A tryptophan, broad and aromatic, sits in a loop among the arginines of this site. The target is a bacterial dinitrogenase iron-molybdenum cofactor biosynthesis domain-containing protein, and its partner is a 67-residue minibinder. All structures and binding outcomes here are computed predictions, not measurements.

Target sequence: MRIAVPLLDEEIAPRFCSAKRVRLVDVEGGREVARSDLAWPRASIADRLMTLSQLGVTVLLCGGLNRRYRPLAERLGLRVEWRLVGPADAQVASFVAGRPLVRLEVRACPGQAHAHAHHHPGPPPGRERP

Starting binder: SEEKFREAWESFKPTAEEVAAAGGDEDELFDVIYEAVDDQDFDLDDQREEKEFIRFMARYLRELAAA

The two are predicted to dock like this:
Amino acid sequence: MRIAVPLLDEEIAPRFCSAKRVRLVDVEGGREVARSDLAWPRASIADRLMTLSQLGVTVLLCGGLNRRYRPLAERLGLRVEWRLVGPADAQVASFVAGRPLVRLEVRACPGQAHAHAHHHPGPPPGRERP
Amino acid sequence: SEEKFREAWESFKPTAEEVAAAGGDEDELFDVIYEAVDDQDFDLDDQREEKEFIRFMARYLRELAAA
């Protein structure tokens, strides 16, 4: 099994389309047997998915991915786990072990609610109208 | 910078109706975000700014879903 993880430093990249590096991890018998990090040149989402399939990738662990590309990923034989966050190696280990993956959540980060860095009365909520 | 995030967000943020139609389902809410972002031809300076922007959007959606 070959797993692809788009990277930002050592974390999963926030979006599939904007990642500049990808980690390939080869897993046999439930353990990692090889890895490589590749520079990932600018390309369309479709071209990136096709390239991963050509490299023998069967599992994609990624951040955000527009759902319109899900049919293409399925046609290419890719299992996609999306909206993932945090250290790439930790998420690979969790996937291989069948443990829960960490996803970006709408509701619950109570500890991060005290970070107060980007929480304010916020963007004008009434600005969604034309 | 903050002005860059605000400008980008105002041009493609989901409407209150779109968020309500998702019914509080997190996958549907994030699908709305990533469809909006992917449909925009904009360039963020680096992926760290993008990460902060996604966190901002997730917090905003959480507030809308709670309303």

Substitutions are always in the binder. The starting design has no reliably modelled position on the target.

## Mutant 1

The bottom line on p.Glu50Gln is poorer predicted binding. An amide replaces an acid in the binder's third helix, but neither version docks convincingly, so no contact explains the difference.

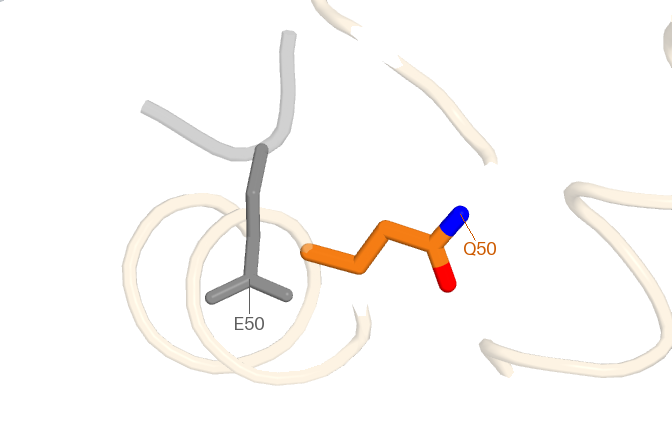
In p.Glu50Gln no target residue is near enough to draw; close-ups show old side chains gray, new ones orange and target residues blue. Here and below, any dashes link polar atoms that lie close in one sampled model; the text goes by what most predictions agree on, which may be fewer bonds.

## Mutant 2

p.Glu50Gln + p.Arg55Pro is likely a setback. Proline generally disrupts helices and may do so in the third here, though the placement remains too uncertain to tell. The starting design stands.

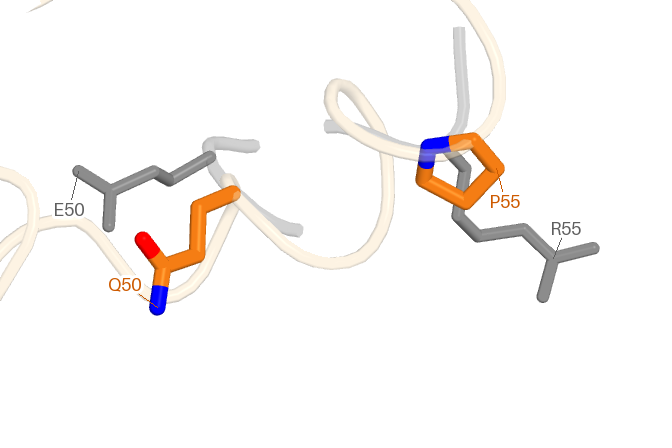
The substitutions p.Glu50Gln + p.Arg55Pro appear with no target residue in drawing range.

## Mutant 3

For p.Leu44Ser + p.Ala65Val, the computed call is far better, and a credible complex emerges. Ser44, in a loop, grazes the target's Lys20 and Arg42, while Val65, in the third helix, meets the target's Val106 in a hydrophobic contact. Either substitution could be responsible, and both are carried forward.

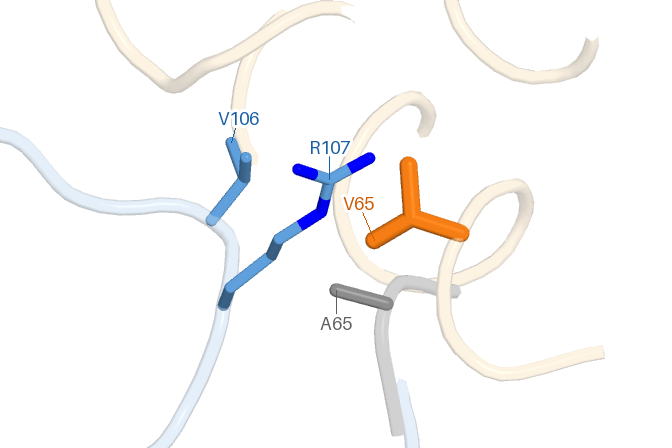
The substitution p.Ala65Val is shown with target Val106 and Arg107.

## Mutant 4

Against the best design so far, p.Glu50Leu + p.Arg59Ala is predicted to be far worse. Glu50 lies against the target's Arg15, forms a salt bridge with it and hydrogen-bonds to the target's Ser18. Leucine can make neither bond, a plausible reason why docking becomes uncertain, although the third helix also loses Arg59, which has no lasting target contact.

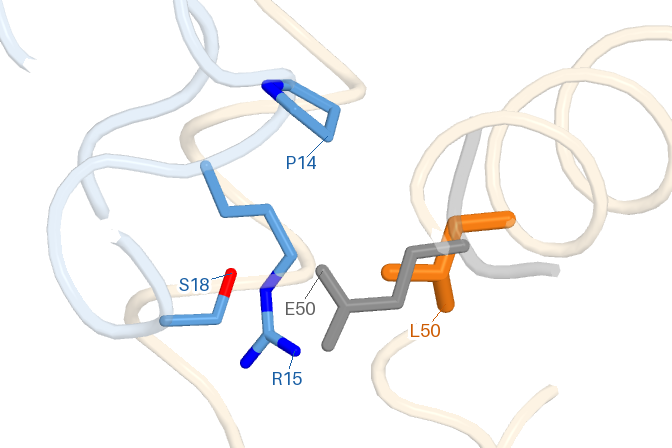
Here p.Glu50Leu is overlaid on the earlier pose, by target Pro14, Arg15 and Ser18.

## Mutant 5

On balance, p.Glu50Tyr + p.Ala66Tyr gives much poorer predicted binding, with no dependable placement. A bulky ring may fit badly between the target's Arg15 and Ser18. Ala66 makes no consistent target contact, but its replacement cannot be ruled out as a cause.

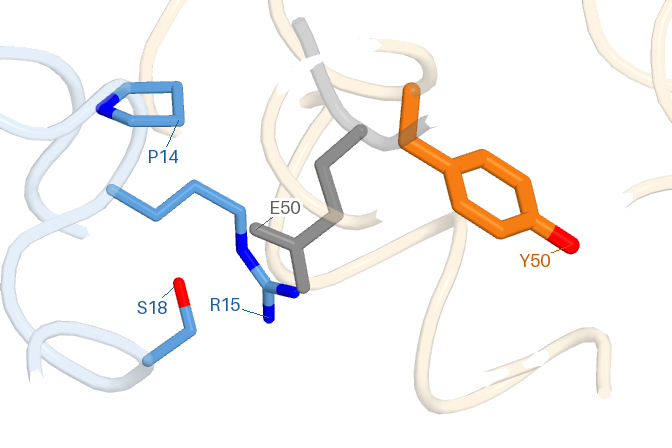
Here p.Glu50Tyr is overlaid on the earlier pose, by target Pro14, Arg15 and Ser18.

## Mutant 6

p.Leu61Tyr is likely a major setback. Leu61, in the third helix, rests on the target's Val106, and with tyrosine the complex is no longer well defined. This small hydrophobic contact seems to suit an aliphatic side chain better than a large, polar-tipped ring.

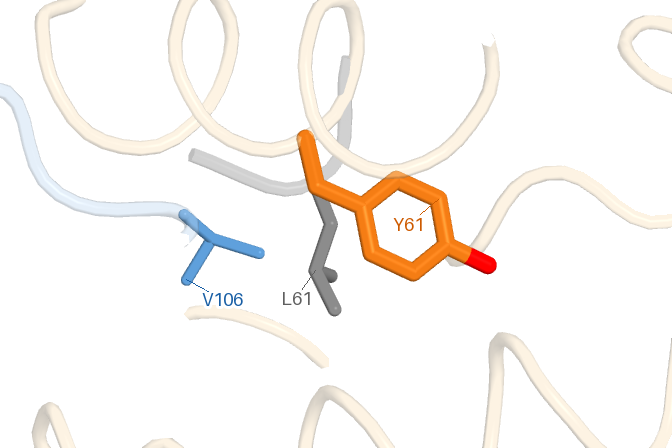
The substitution p.Leu61Tyr is shown with target Val106.

## Mutant 7

The prediction for p.Glu35Asp + p.Ala67Gln is better binding. In the second helix, Asp35 keeps the salt bridge to the target's Arg67 with a shorter reach. The binder's last residue stays clear of the interface, while its Glu26 gains contact with the target's Arg107. Credit cannot be divided, and both substitutions are kept.

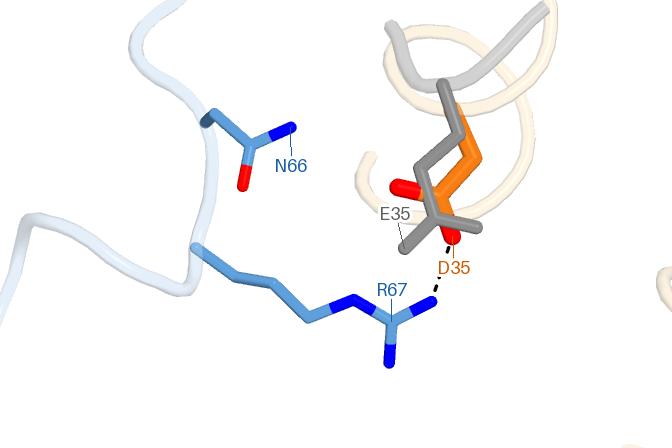
The substitution p.Glu35Asp is shown with target Asn66 and Arg67.

## Mutant 8

Compared with the best design so far, p.Tyr34Phe is computed to be far worse. Tyr34, in the second helix, nestles against the target's Gly64 and Trp82, and removing just its hydroxyl leaves docking in doubt. That oxygen appears important, though these contacts do not show why.

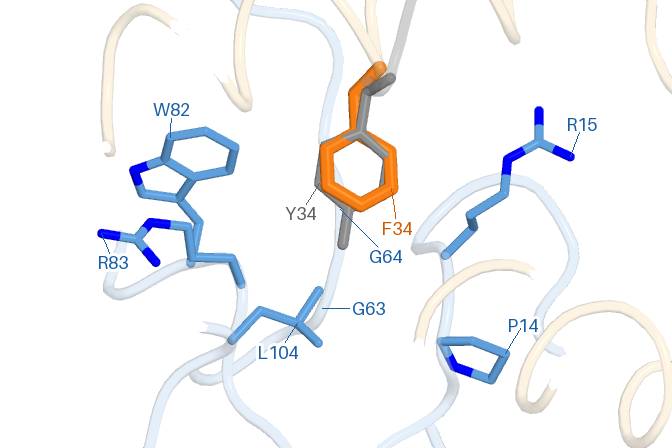
The substitution p.Tyr34Phe is shown among target residues including Pro14, Arg15, Gly64 and Trp82.

## Mutant 9

The upshot of p.Asp31Phe is much poorer predicted binding. Asp31, also in the second helix, leans on the target's Arg67 and pairs with its Arg70. Phenylalanine trades that complementary charge for bulk, which probably explains why no clear binding mode remains.

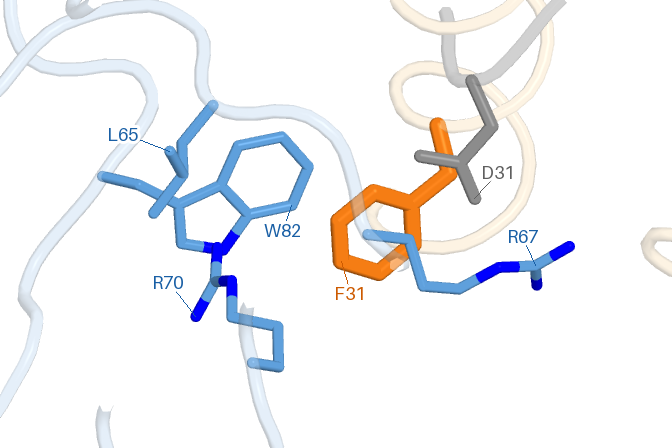
The substitution p.Asp31Phe is shown with target Leu65, Arg67, Arg70 and Trp82.

## Mutant 10

p.Glu50Arg + p.Ala58Leu is likely a large step back, leaving the binder without a settled position. Arg50 would face the target's Arg15 with a like charge, and leucine might crowd the spot where Ala58, in the third helix, just brushes the target's Val106. The effects are not separable.

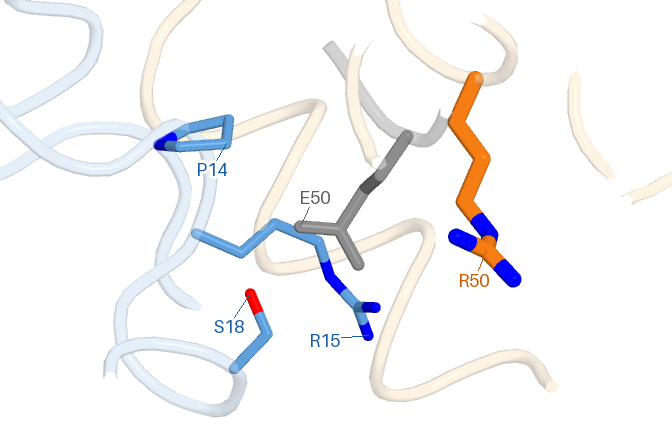
Here p.Glu50Arg is overlaid on the earlier pose, by target Pro14, Arg15 and Ser18.

## Mutant 11

For p.Phe30Leu + p.Asp38Asn, both in the second helix, the modelled call is far worse. Phe30 spans the target's Arg83, Leu104, Glu105 and Val106, whereas leucine reaches only Arg83 and Leu104. Asp38 has a salt bridge to the target's Arg15 and a hydrogen bond to its Asn66; asparagine offers only a hydrogen bond to Arg15.

Binder Glu26 and Asp27 also let go of the target's Arg107 and Trp82, respectively. New contacts, binder Tyr34 with target Leu104 and binder Glu50 with target Pro14, apparently fail to compensate.

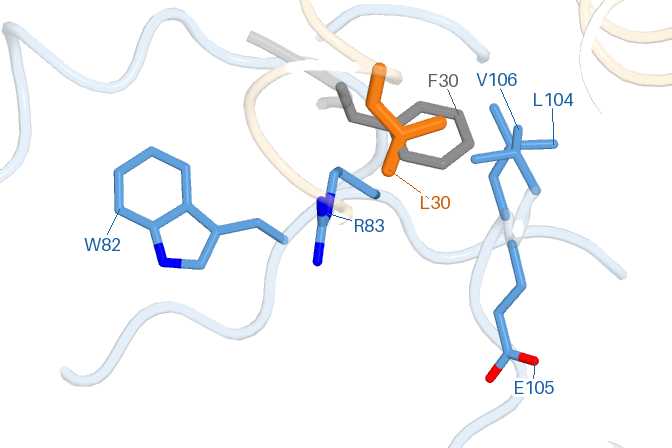
The substitution p.Phe30Leu is shown with target Trp82, Arg83, Leu104, Glu105 and Val106.

## Mutant 12

Relative to the best design so far, p.Phe30Ile is predicted to be better, and it is carried forward. Isoleucine retains the target's Arg83, Leu104 and Val106 and exchanges Glu105 for Trp82, suggesting that its branched shape fits this patch well.

Elsewhere, binder Glu50 gains the target's Pro14, binder Asp27 loses its hydrogen bond to target Trp82, and binder Val65 leaves target Val106.

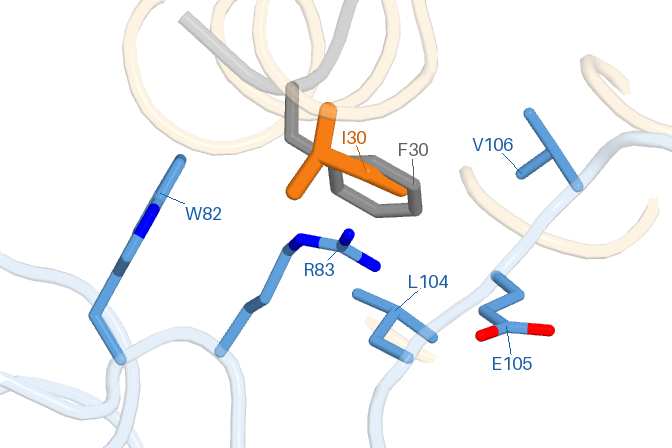
The substitution p.Phe30Ile is shown with target Trp82, Arg83, Leu104, Glu105 and Val106.

## Mutant 13

The net result of p.Ile30Asp + p.Leu61His is much poorer predicted binding and no trustworthy complex. Both put polar groups where hydrocarbon meets the target, around Trp82, Leu104 and Val106. Burying such groups is costly, and either could account for the loss.

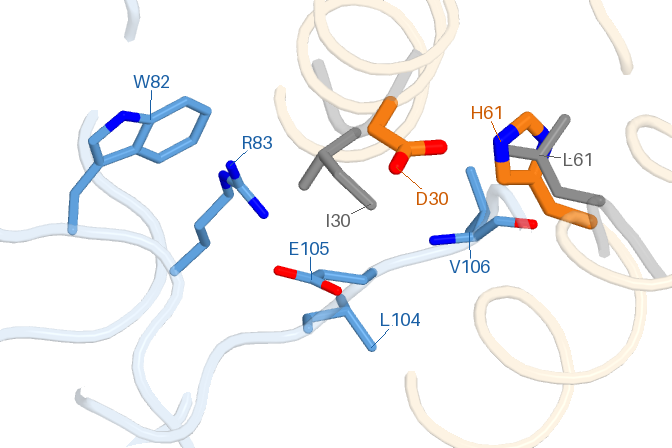
The pair p.Ile30Asp + p.Leu61His is overlaid on the earlier pose, by target residues including Trp82, Leu104 and Val106.

## Mutant 14

p.Val37Leu is likely a wash. Either side chain lies against the target's Arg15 from the second helix. Binder Asp27 and Tyr34 gain hydrogen bonds to the target's Trp82 and Pro14 backbone, respectively, while binder Glu50 slips off Pro14. Valine stays.

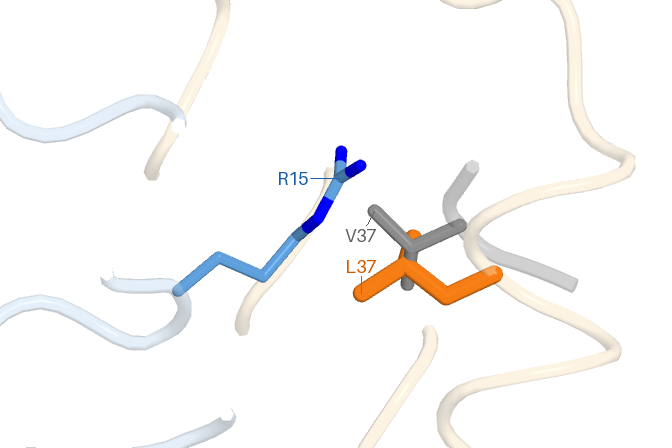
The substitution p.Val37Leu is shown with target Arg15.

## Mutant 15

For p.Tyr34Met + p.Asp45Glu, the computed verdict is far worse, with docking unresolved. Tyr34 by now touches the target's Arg15, Gly64, Trp82 and Leu104, and methionine, like phenylalanine, lacks its hydroxyl. Lengthening loop residue Asp45 may also disturb its salt bridge to the target's Lys20.

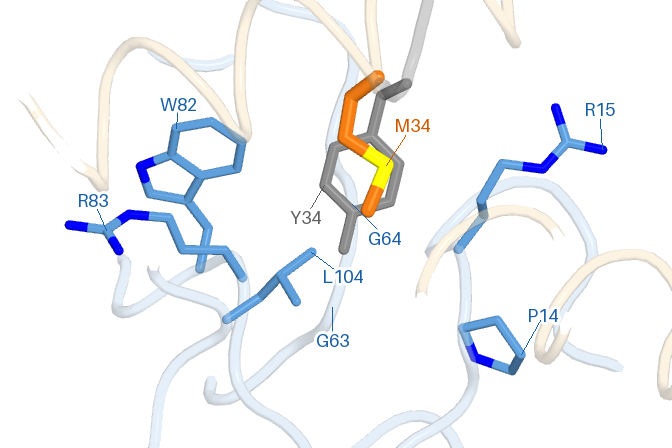
Here p.Tyr34Met is overlaid on the earlier pose, among target residues including Arg15, Gly64, Trp82 and Leu104.

## Mutant 16

Set against the best design so far, p.Glu50Gln + p.Arg55Glu is predicted to be better, and both are kept. Gln50 gives up the salt bridge and close packing at the target's Arg15, along with the Pro14 contact, but hydrogen-bonds to Arg15 and Ser18. Binder Arg48 gains contact with the target's Leu8.

Position 55 stays off the interface, though its charge reversal might suit an arginine-rich target. Gln50 alone fares worse in the starting design, so the gain may depend on its partner or on earlier substitutions.

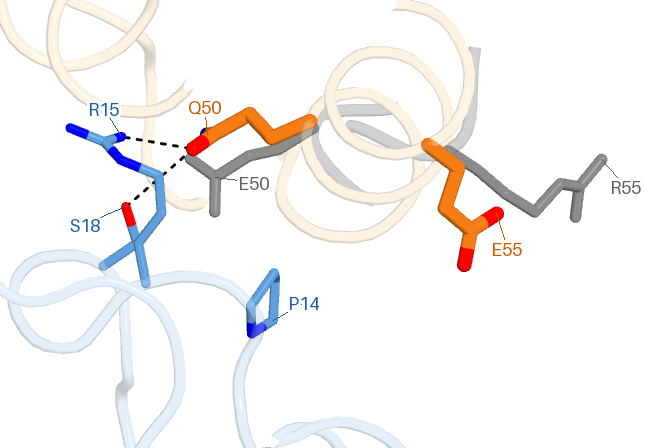
The pair p.Glu50Gln + p.Arg55Glu is shown with target Pro14, Arg15 and Ser18.

## Mutant 17

Taken together, p.Phe42Met + p.Glu63Lys leaves predicted binding about the same and is not adopted. Loop residue 42 loses a glancing contact with the target's Arg15, and position 63, in the third helix, has no steady partner either way. Binder Asp31 gains a salt bridge to target Arg67, while binder Tyr34 loses target Leu104.

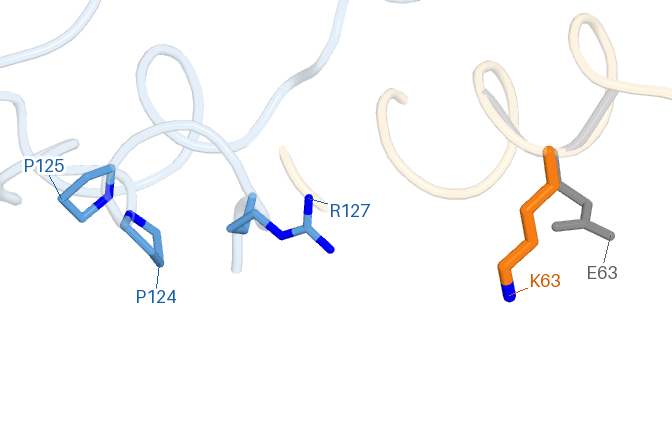
The substitution p.Glu63Lys is shown with target Pro124, Pro125 and Arg127.

## Mutant 18

p.Phe56Trp + p.Glu63Asp is likely a setback. Neither third-helix position holds a target contact before or after. Binder Tyr34 loses the target's Leu104, but that also happens in mutant 17 without a penalty, so the contacts leave this result unexplained.

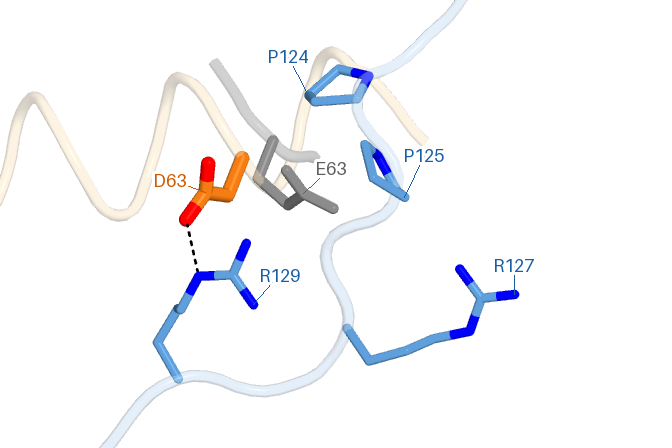
The substitution p.Glu63Asp is shown with target Pro124, Pro125, Arg127 and Arg129.

## What the target asks of a binder

The best design overall is mutant 16, which carries p.Phe30Ile + p.Glu35Asp + p.Leu44Ser + p.Glu50Gln + p.Arg55Glu + p.Ala65Val + p.Ala67Gln. Its interface is confidently modelled, and its predicted binding is far better than the starting design's.

Final binder: SEEKFREAWESFKPTAEEVAAAGGDEDELIDVIYDAVDDQDFDSDDQREQKEFIEFMARYLRELVAQ

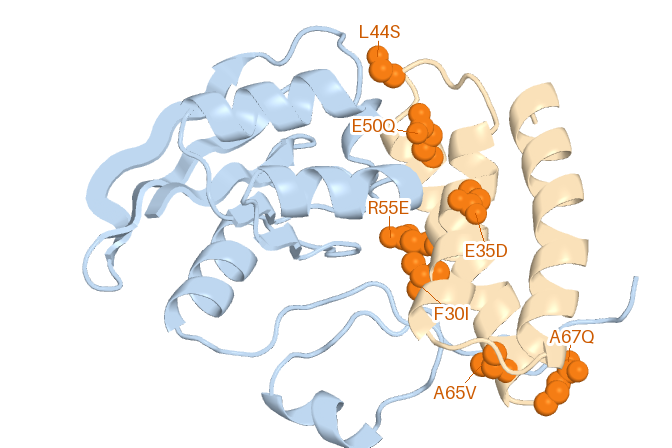
The final complex shows the target in pale blue, the binder in pale orange and the substituted side chains as orange spheres.

The predictions favor a hydrophobic center: binder Ile30 and Tyr34 against the target's Trp82 and Leu104, and binder Leu29 and Leu61 against its Val106. Position 34 appears to need tyrosine, while position 37 accepts valine or leucine beside the target's Arg15.

Around that center, they favor acids facing the target's basic residues. Binder Glu26 and Asp27 pair with Arg83, Asp31 with Arg70, Asp35 with Arg67, Asp38 with Arg15 and Asp45 with Lys20. The charges reverse where binder Arg48 and Lys51 meet the target's acidic Asp9 and Glu11 patch. Position 50 seems to want glutamine or glutamate, able to hydrogen-bond near the target's Arg15 and Ser18.

The predictions argue against removing the Tyr34 hydroxyl or placing phenylalanine at 31 or tyrosine at 61. On the weaker evidence of paired substitutions, they also discourage a charge at 30, a neutral residue at 38, and a hydrophobic or positive side chain at 50.